Tuning a minibinder against an HPt domain

The target is an HPt domain-containing protein from unclassified Oxalobacteraceae, possibly just one domain of it.

Target sequence: MSEHSYCAIDPHFLLQTAGDDLELFRELSAMFVTLAGPVHARLELAMQNGDSKATHFESHSLKGSTSLVGARGLSALLGEIEAHARRERNDLILPCLPELNRLFALVLDEVNFSLEHFDGQSGAGEMPDTPQ

Starting minibinder: MKKEKEEQKEAQRILRKYVRMFKKAIEEEDDEEIQKALDSFQEKIAKLKSAPNPPTRRLAAFLRMQYDYLRYALRERRRQ

Predicted structure:
Amino acid sequence: MSEHSYCAIDPHFLLQTAGDDLELFRELSAMFVTLAGPVHARLELAMQNGDSKATHFESHSLKGSTSLVGARGLSALLGEIEAHARRERNDLILPCLPELNRLFALVLDEVNFSLEHFDGQSGAGEMPDTPQ
Amino acid sequence: MKKEKEEQKEAQRILRKYVRMFKKAIEEEDDEEIQKALDSFQEKIAKLKSAPNPPTRRLAAFLRMQYDYLRYALRERRRQ
Repeated sequence: MSEHSYCAIDPHFLLQTAGDDLELFRELSAMFVTLAGPVHARLELAMQNGDSKATHFESHSLKGSTSLVGARGLSALLGEIEAHARRERNDLILPCLPELNRLFALVLDEVNFSLEHFDGQSGAGEMPDTPQ
Repeated sequence: MKKEKEEQKEAQRILRKYVRMFKKAIEEEDDEEIQKALDSFQEKIAKLKSAPNPPTRRLAAFLRMQYDYLRYALRERRRQ
């Protein structure tokens, strides 16, 4: 049983949330691609500026969307950033930025890949001959 | 089993409705119509956040992302 074509997201999780509707799945995925970038950019700026209040707000906001697409690793990191921001620990926030940026890029790449290749079949990252 | 299936249908219905509403609102030129969409999002988010189960609360988070985007976009247009 092969099925581990997605490492950063869980497209089956999102499909289940969409009620097994592939068209809705694709619409939700496309909205993530459109909406998450601006939030990530504001979060990065807030982290760089030592703005704990904005960091808390933007990390909480982004975590909502990354949780929807099943990005468990990125969601966990955003939770850590959020906790550091609540404690005003900017010394712990800024070191998270390289990994945040790396994981966000991976998540975005995999969501885009899923828009072209995910058809609801278990674990496959390959283009199906006939979509369902 | 019947209850769980009805909850899934309701979640899908909510997602469809608000995806459609969002897509329409991002193309809207009339600020009053965008504000009506924002009000609808805000009301629904409040109801979903009071729900006892995690899947429903995740729907609130997703709708909030759309709401924040629309609110930001409307605010920027009013500044012009």

Nothing here is measured in a lab: the structures and the effects on binding are all computed predictions.

The first mutant changes the binder's Phe22 to Tyr, Phe62 to Tyr and Arg64 to Lys, and comes out behind the starting design, our baseline, in the prediction. Both phenylalanines lie against target Met31, and both tyrosines leave it as the binder shifts. Tyr62 also trades target Leu28 for Gly64 and Ser65, while Lys64 holds nothing steadily. Hydroxyl groups may suit this greasy patch poorly.

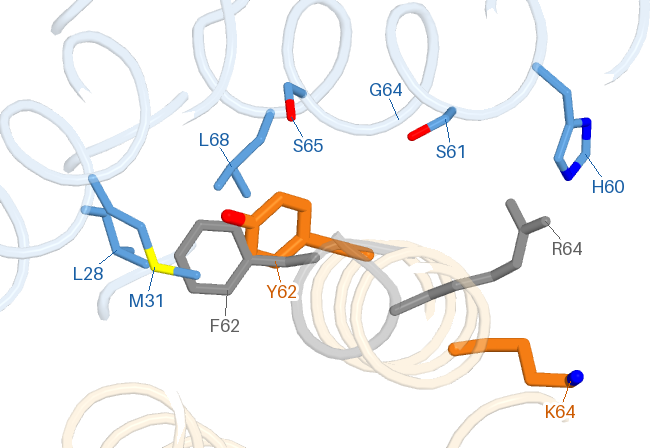
Phe62 to Tyr and Arg64 to Lys near target Leu28, Met31, Gly64 and Leu68, with old side chains gray, new ones orange and target residues blue. The close-ups each come from a single predicted structure, whose polar contacts are dashed; the description keeps to bonds found in a majority of the models.

Changing Val19 to Lys, Arg58 to Val and Arg64 to Asp is predicted to impair binding severely. No reliable docked arrangement emerges. In the baseline, Val19 rests on target Met31 and Arg58 on target Phe13, so a charge beside the methionine and a shorter reach from position 58 are both suspects.

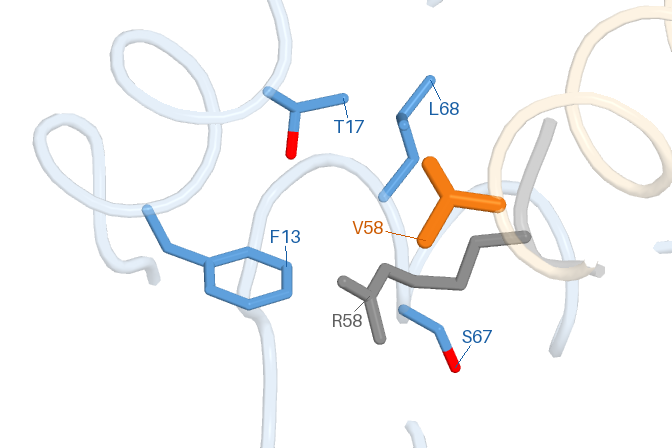
Arg58 to Val, overlaid on the baseline pose, with target Phe13, Thr17 and Leu68.

With Leu15 to Gln and Arg64 to Glu, the mutant is expected to be a weaker binder. Leu15, on the binder's first helix, spans target Thr17, Leu24 and Leu28. Glutamine keeps only the threonine, plausibly because its polar amide is a poor partner for leucines. Glu64 finds no lasting contact.

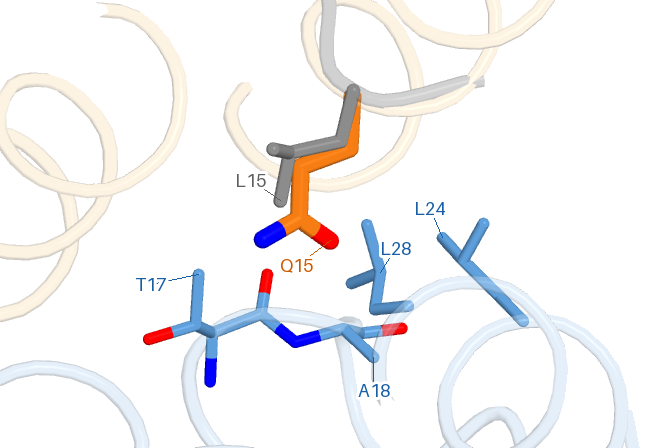
Leu15 to Gln beside target Thr17, Leu24 and Leu28.

Next come Leu15 to Met, Ala61 to Val and Arg64 to Trp, which together fall far behind in the prediction. The binder cannot be placed with confidence. Methionine stays hydrophobic but lacks leucine's branched shape, and the other mutations add bulk where the third helix only grazes target Gly64 and Phe57. Any could be responsible.

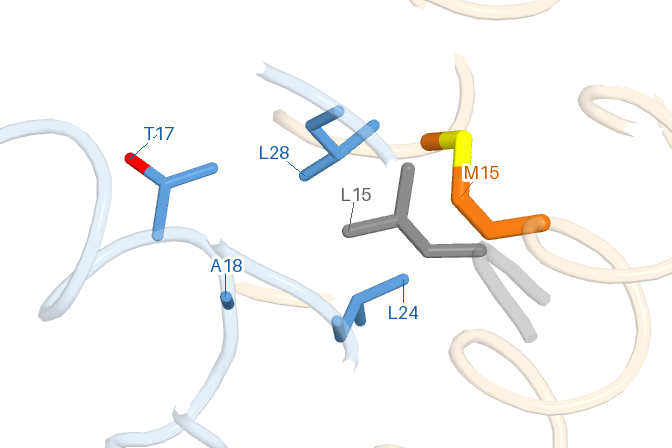
Leu15 to Met among target Thr17, Ala18, Leu24 and Leu28.

Pairing Leu15 to Lys with Lys23 to Arg is predicted to diminish binding sharply, again leaving the docking uncertain. Arginine could in principle keep Lys23's salt bridge to target Glu27. The likelier problem is putting a charge where Leu15 meets the target's leucines.

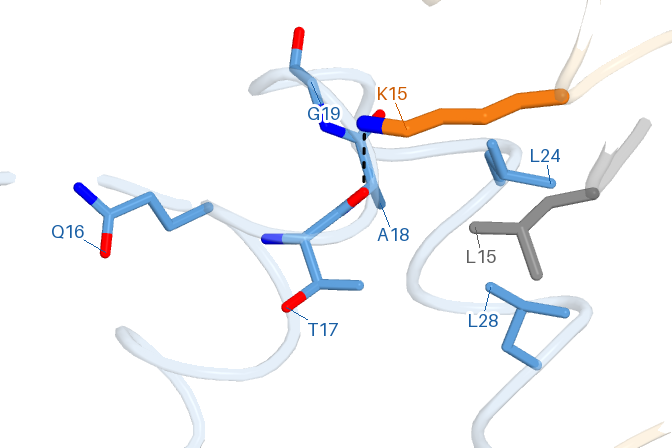
Leu15 to Lys near target Thr17, Leu24 and Leu28.

A mutant carrying Phe22 to Asp, Leu59 to His and Met65 to Ile is expected to be a much weaker binder, and has no dependable placement. Leu59 only brushes target Thr17, but Phe22 and Met65 both cover target Leu35. An acid replacing the ring and a stiffer, branched residue replacing methionine could each spoil that cover.

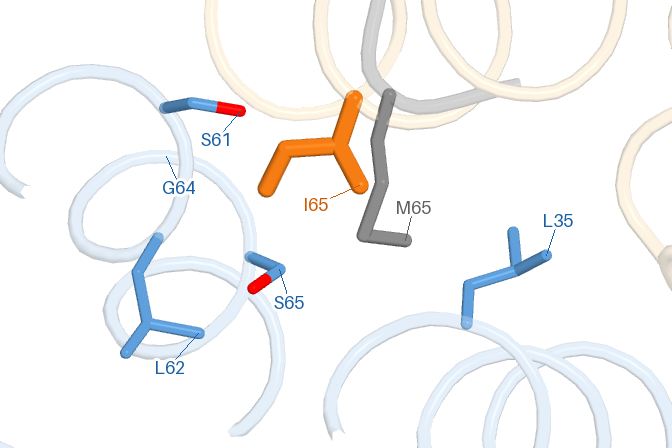
Met65 to Ile, overlaid on the baseline pose, with target Leu35, Ser61 and Ser65.

Glu4 to Asp with Pro55 to Leu is predicted to improve binding, and this becomes the baseline. Neither position holds the target steadily before or after, so direct contacts don't explain it. Replacing proline may let the third helix settle differently: the binder's Met65 gains target Ala36 and Val39, and Arg58 moves from target Phe13 to Ser67.

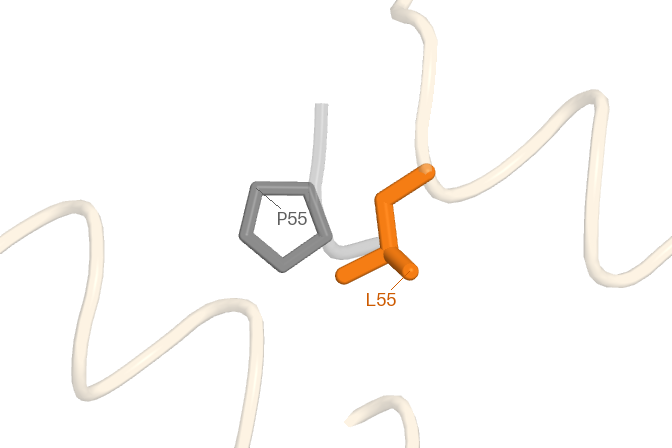
Pro55 to Leu, with no target residue close enough to draw.

On this baseline, Met65 to Ser plus Gln66 to Pro is predicted to bind far more weakly. Methionine reaches target Leu35, Ala36, Val39 and Ser65, whereas the small serine hardly meets the surface. Pro66 keeps glutamine's contacts with target Met31 and Leu35, but a proline within a helix can distort it, and the binder does shift.

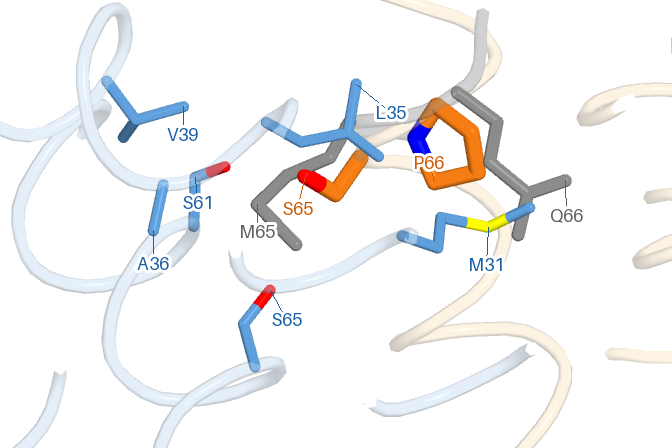
Met65 to Ser and Gln66 to Pro facing target Met31, Leu35, Ala36 and Val39.

The combination of Lys3 to Glu, Val19 to Ile and Phe62 to Trp comes out far behind in the prediction. Position 3 makes no stable contact, and Trp62 keeps phenylalanine's partners, target Leu28, Met31 and Leu68. Ile19, however, loses valine's contact with target Glu27, and the repositioned binder drops the salt bridge from Lys23 to that glutamate. Which mutation drives the movement is unclear.

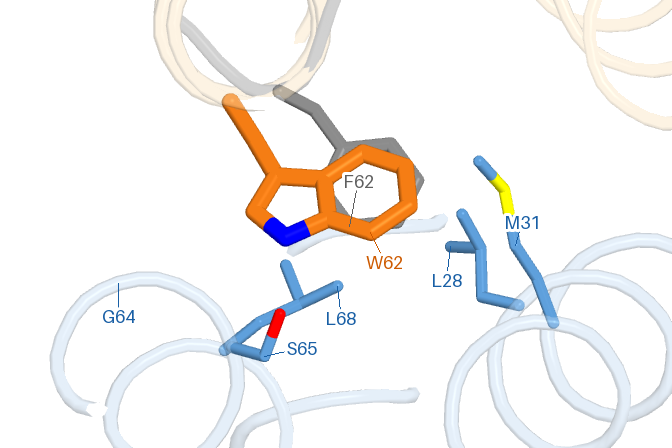
Phe62 to Trp near target Leu28, Met31 and Leu68, with the old binder overlaid on the new pose.

Asp68 to Ala together with Tyr69 to Trp is predicted to impair binding greatly, yielding no trustworthy complex. In the baseline, Asp68 just reaches target Arg42 and Tyr69 lies on target Leu35. Losing a nearby opposite charge could matter, as could fitting in a larger ring.

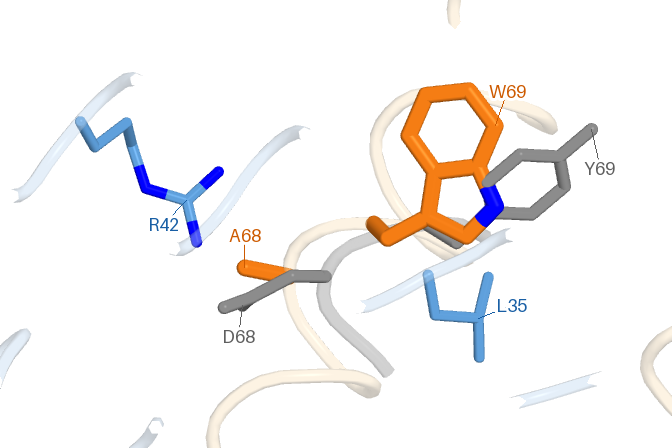
Tyr69 to Trp and Asp68 to Ala, overlaid on the baseline pose, with target Leu35 and Arg42.

Changing Gln12 to Lys and Val19 to Trp gives what is expected to be a weaker binder. Lys12 swaps a hydrogen bond to the backbone of target Ala18 for a salt bridge with target Asp21, while Trp19 spreads over target Met31, Thr34 and Leu35. Meanwhile the binder shifts, Arg16 and Lys23 lose their original salt bridges, and Phe22 leaves target Met31. The new contacts seem to displace useful ones.

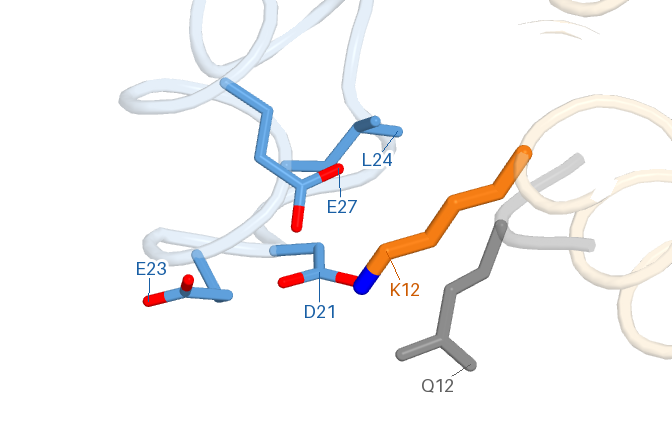
Gln12 to Lys near target Asp21, Leu24 and Glu27, with the old binder overlaid on the new pose.

Gln8 to Glu with Ala61 to Gln is predicted to diminish binding. Glu8 retains only a glancing touch on target Gln16, where glutamine sat snugly, and Gln61 reaches the same target Gly64 as alanine. These small differences do little to explain the result.

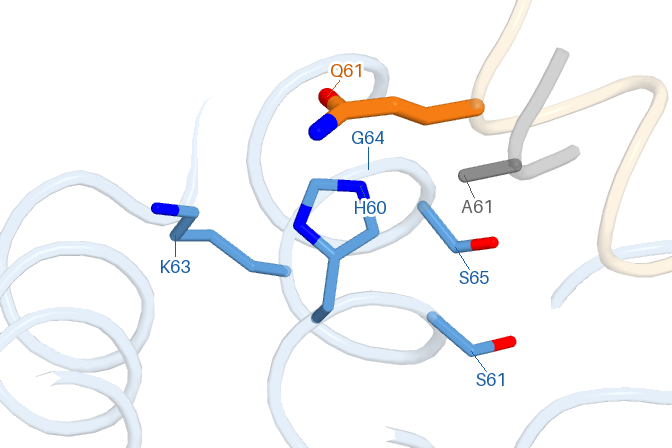
Ala61 to Gln beside target His60, Ser61, Gly64 and Ser65.

For Arg58 to Glu and Met65 to Val, the prediction is much weaker binding, with no convincing docked structure. One mutation reverses the charge beside target Ser67. The other probably leaves too short a side chain to span target Leu35, Ala36 and Val39.

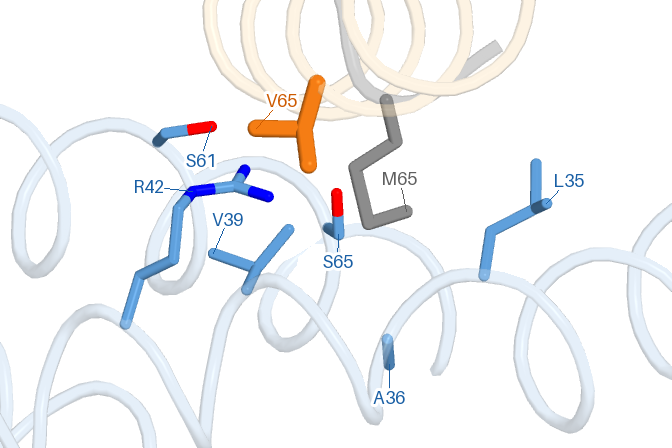
Met65 to Val, overlaid on the baseline pose, with target Leu35, Ala36, Val39 and Ser65.

Arg58 to Ile combined with Phe62 to Trp comes out ahead in the prediction and becomes the baseline. Ile58 keeps target Ser67 and adds Leu68, a natural partner for a hydrocarbon side chain. Trp62 still lies on target Leu28, Met31 and Leu68, and the binder's Leu15 regains target Thr17. The same tryptophan appeared in a much poorer mutant, so its companions evidently matter.

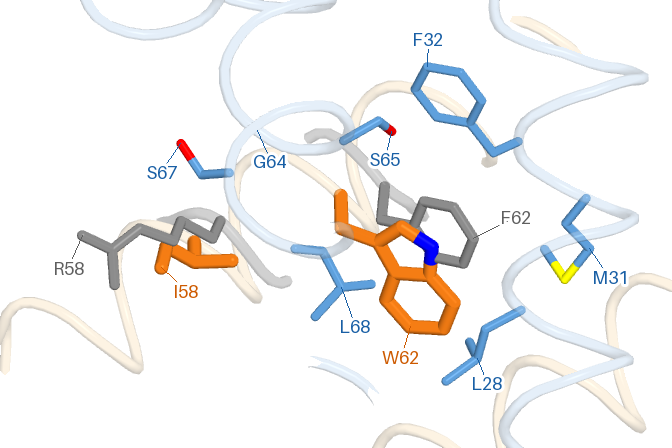
Phe62 to Trp and Arg58 to Ile against target Leu28, Met31, Ser67 and Leu68.

Gln12 to Arg and Ala61 to Glu leave predicted binding about unchanged, so the baseline stays. Arg12 gives up the hydrogen bond to target Ala18's backbone but forms a salt bridge with target Asp21, perhaps an even trade. Glu61, like alanine, only skims the surface around target Gly64.

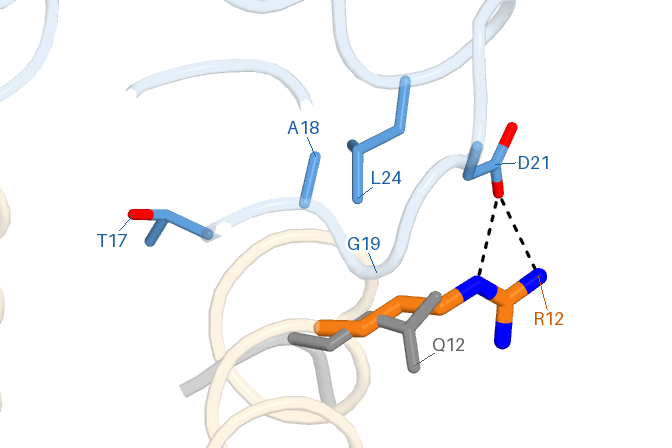
Gln12 to Arg beside target Ala18, Gly19 and Asp21.

A mutant with Gln8 to Thr, Gln12 to Trp and Ile58 to Gln is predicted to bind much more weakly. Thr8 moves from target Gln16 to Ala18, Trp12 abandons target Ala18 and Gly19 for Leu24, and Gln58 leaves target Ser67 and Leu68 for Thr17. The shift also pulls the binder's Phe22 off target Met31 and Leu35, likely a costly loss of hydrophobic contact.

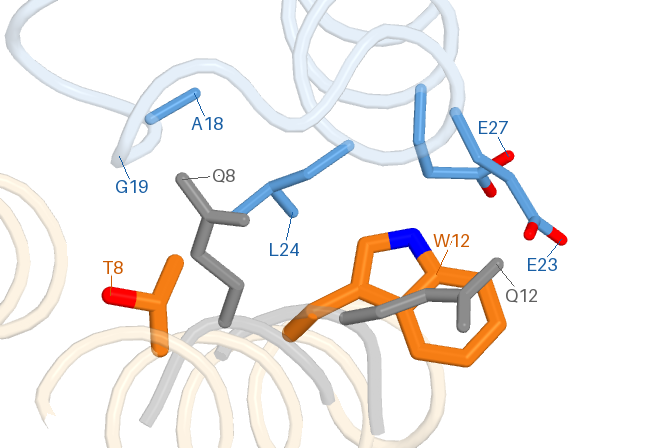
Gln12 to Trp and Gln8 to Thr near target Ala18, Gly19 and Leu24, with the old binder overlaid on the new pose.

Lys23 to Leu plus Asp68 to Leu lands far behind in the prediction. Leucine cannot form Lys23's salt bridge with target Glu27 and settles on target Met31 and Thr34 instead. The binder moves, its Arg16 and Arg20 take up that glutamate, and its Leu15 slips off target Leu28. At position 68, aspartate's contact with target Phe57 vanishes. The lysine may help keep the first helix aligned.

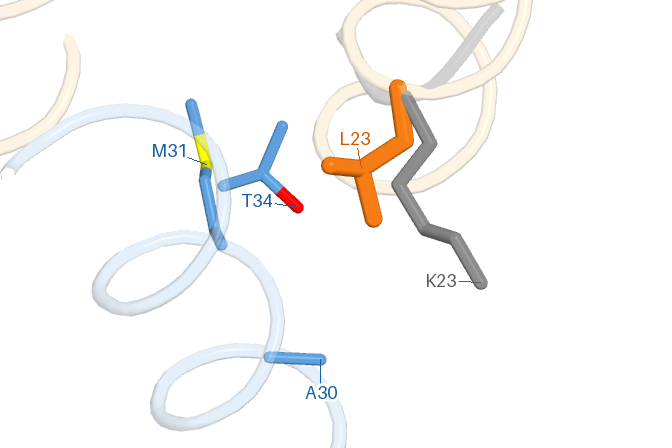
Lys23 to Leu near target Ala30, Met31 and Thr34, with the old binder overlaid on the new pose.

Phe22 to Tyr alongside Ile58 to Ser is expected to make a far weaker binder. Tyr22 keeps target Met31 but loses Leu35, and Ser58 gives up target Ser67 and Leu68, scarcely reaching Gly64. Both mutations add a hydroxyl and uncover a target leucine, which could explain the drop.

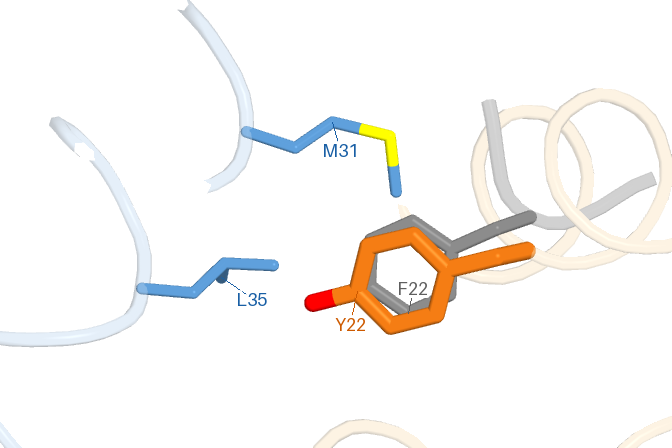
Phe22 to Tyr beside target Met31 and Leu35.

Gln12 to Arg, Ala61 to Glu and Gln66 to Met together are predicted to boost binding, giving a new baseline. The first two were neutral as a pair, so Met66 makes the difference in this setting. It touches target Met31 as glutamine did, presumably with a better hydrophobic match. Arg12 now rests on target Ala18, Gly19 and Leu24, Glu61 hydrogen-bonds to the backbone of target Ser65, and the binder's Arg64 hydrogen-bonds to target Ser61.

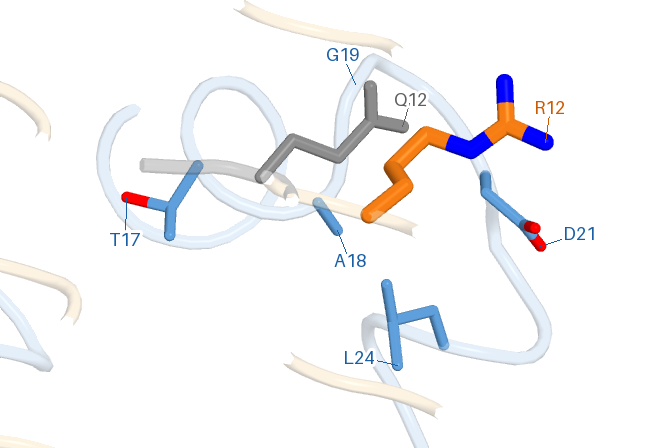
Gln12 to Arg among target Ala18, Gly19, Asp21 and Leu24.

This is the best design overall, with a confidently modelled interface and much tighter predicted binding than the start. It carries Glu4 to Asp, Gln12 to Arg, Pro55 to Leu, Arg58 to Ile, Ala61 to Glu, Phe62 to Trp and Gln66 to Met.

Final sequence: MKKDKEEQKEARRILRKYVRMFKKAIEEEDDEEIQKALDSFQEKIAKLKSAPNPLTRILAEWLRMMYDYLRYALRERRRQ

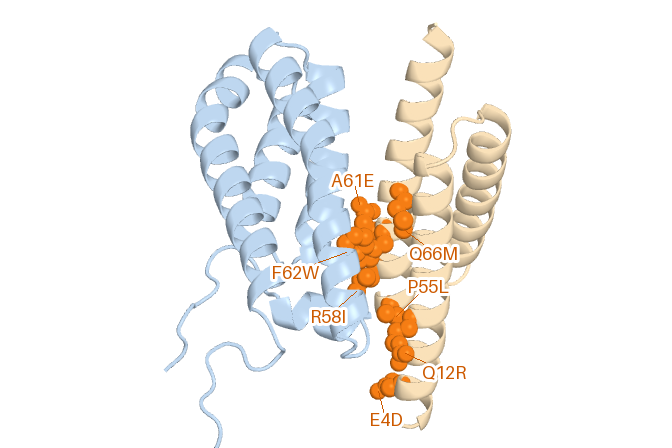
The final complex, with the target pale blue, the binder pale orange and side chains that differ from the start as orange spheres.

The predictions favor a hydrophobic center on the binder: Leu15 on target Leu28, Phe22 and Met65 on target Leu35, Ile58 on target Leu68, Met66 on target Met31, and Trp62 across target Leu14, Leu28, Phe32 and Leu68. A compact Val19 sits against target Glu27, and Tyr69 covers target Thr34, Leu35 and Pro38. Around that center they favor positive side chains facing the target's acids, Arg16 to Asp21 and Lys23 to Glu27, with the binder's Glu61 and Arg64 hydrogen-bonding to target Ser65 and Ser61.

Because the mutations came in groups, the warnings are tentative. The predictions argue against polar replacements at binder positions 15, 22 and 58, shorter or branched residues at 65, extra bulk at 19, proline at 66, and replacing Arg64 or Asp68. Greasiness alone does not appear to be enough: the favored side chains also fit without pushing the two helices out of place.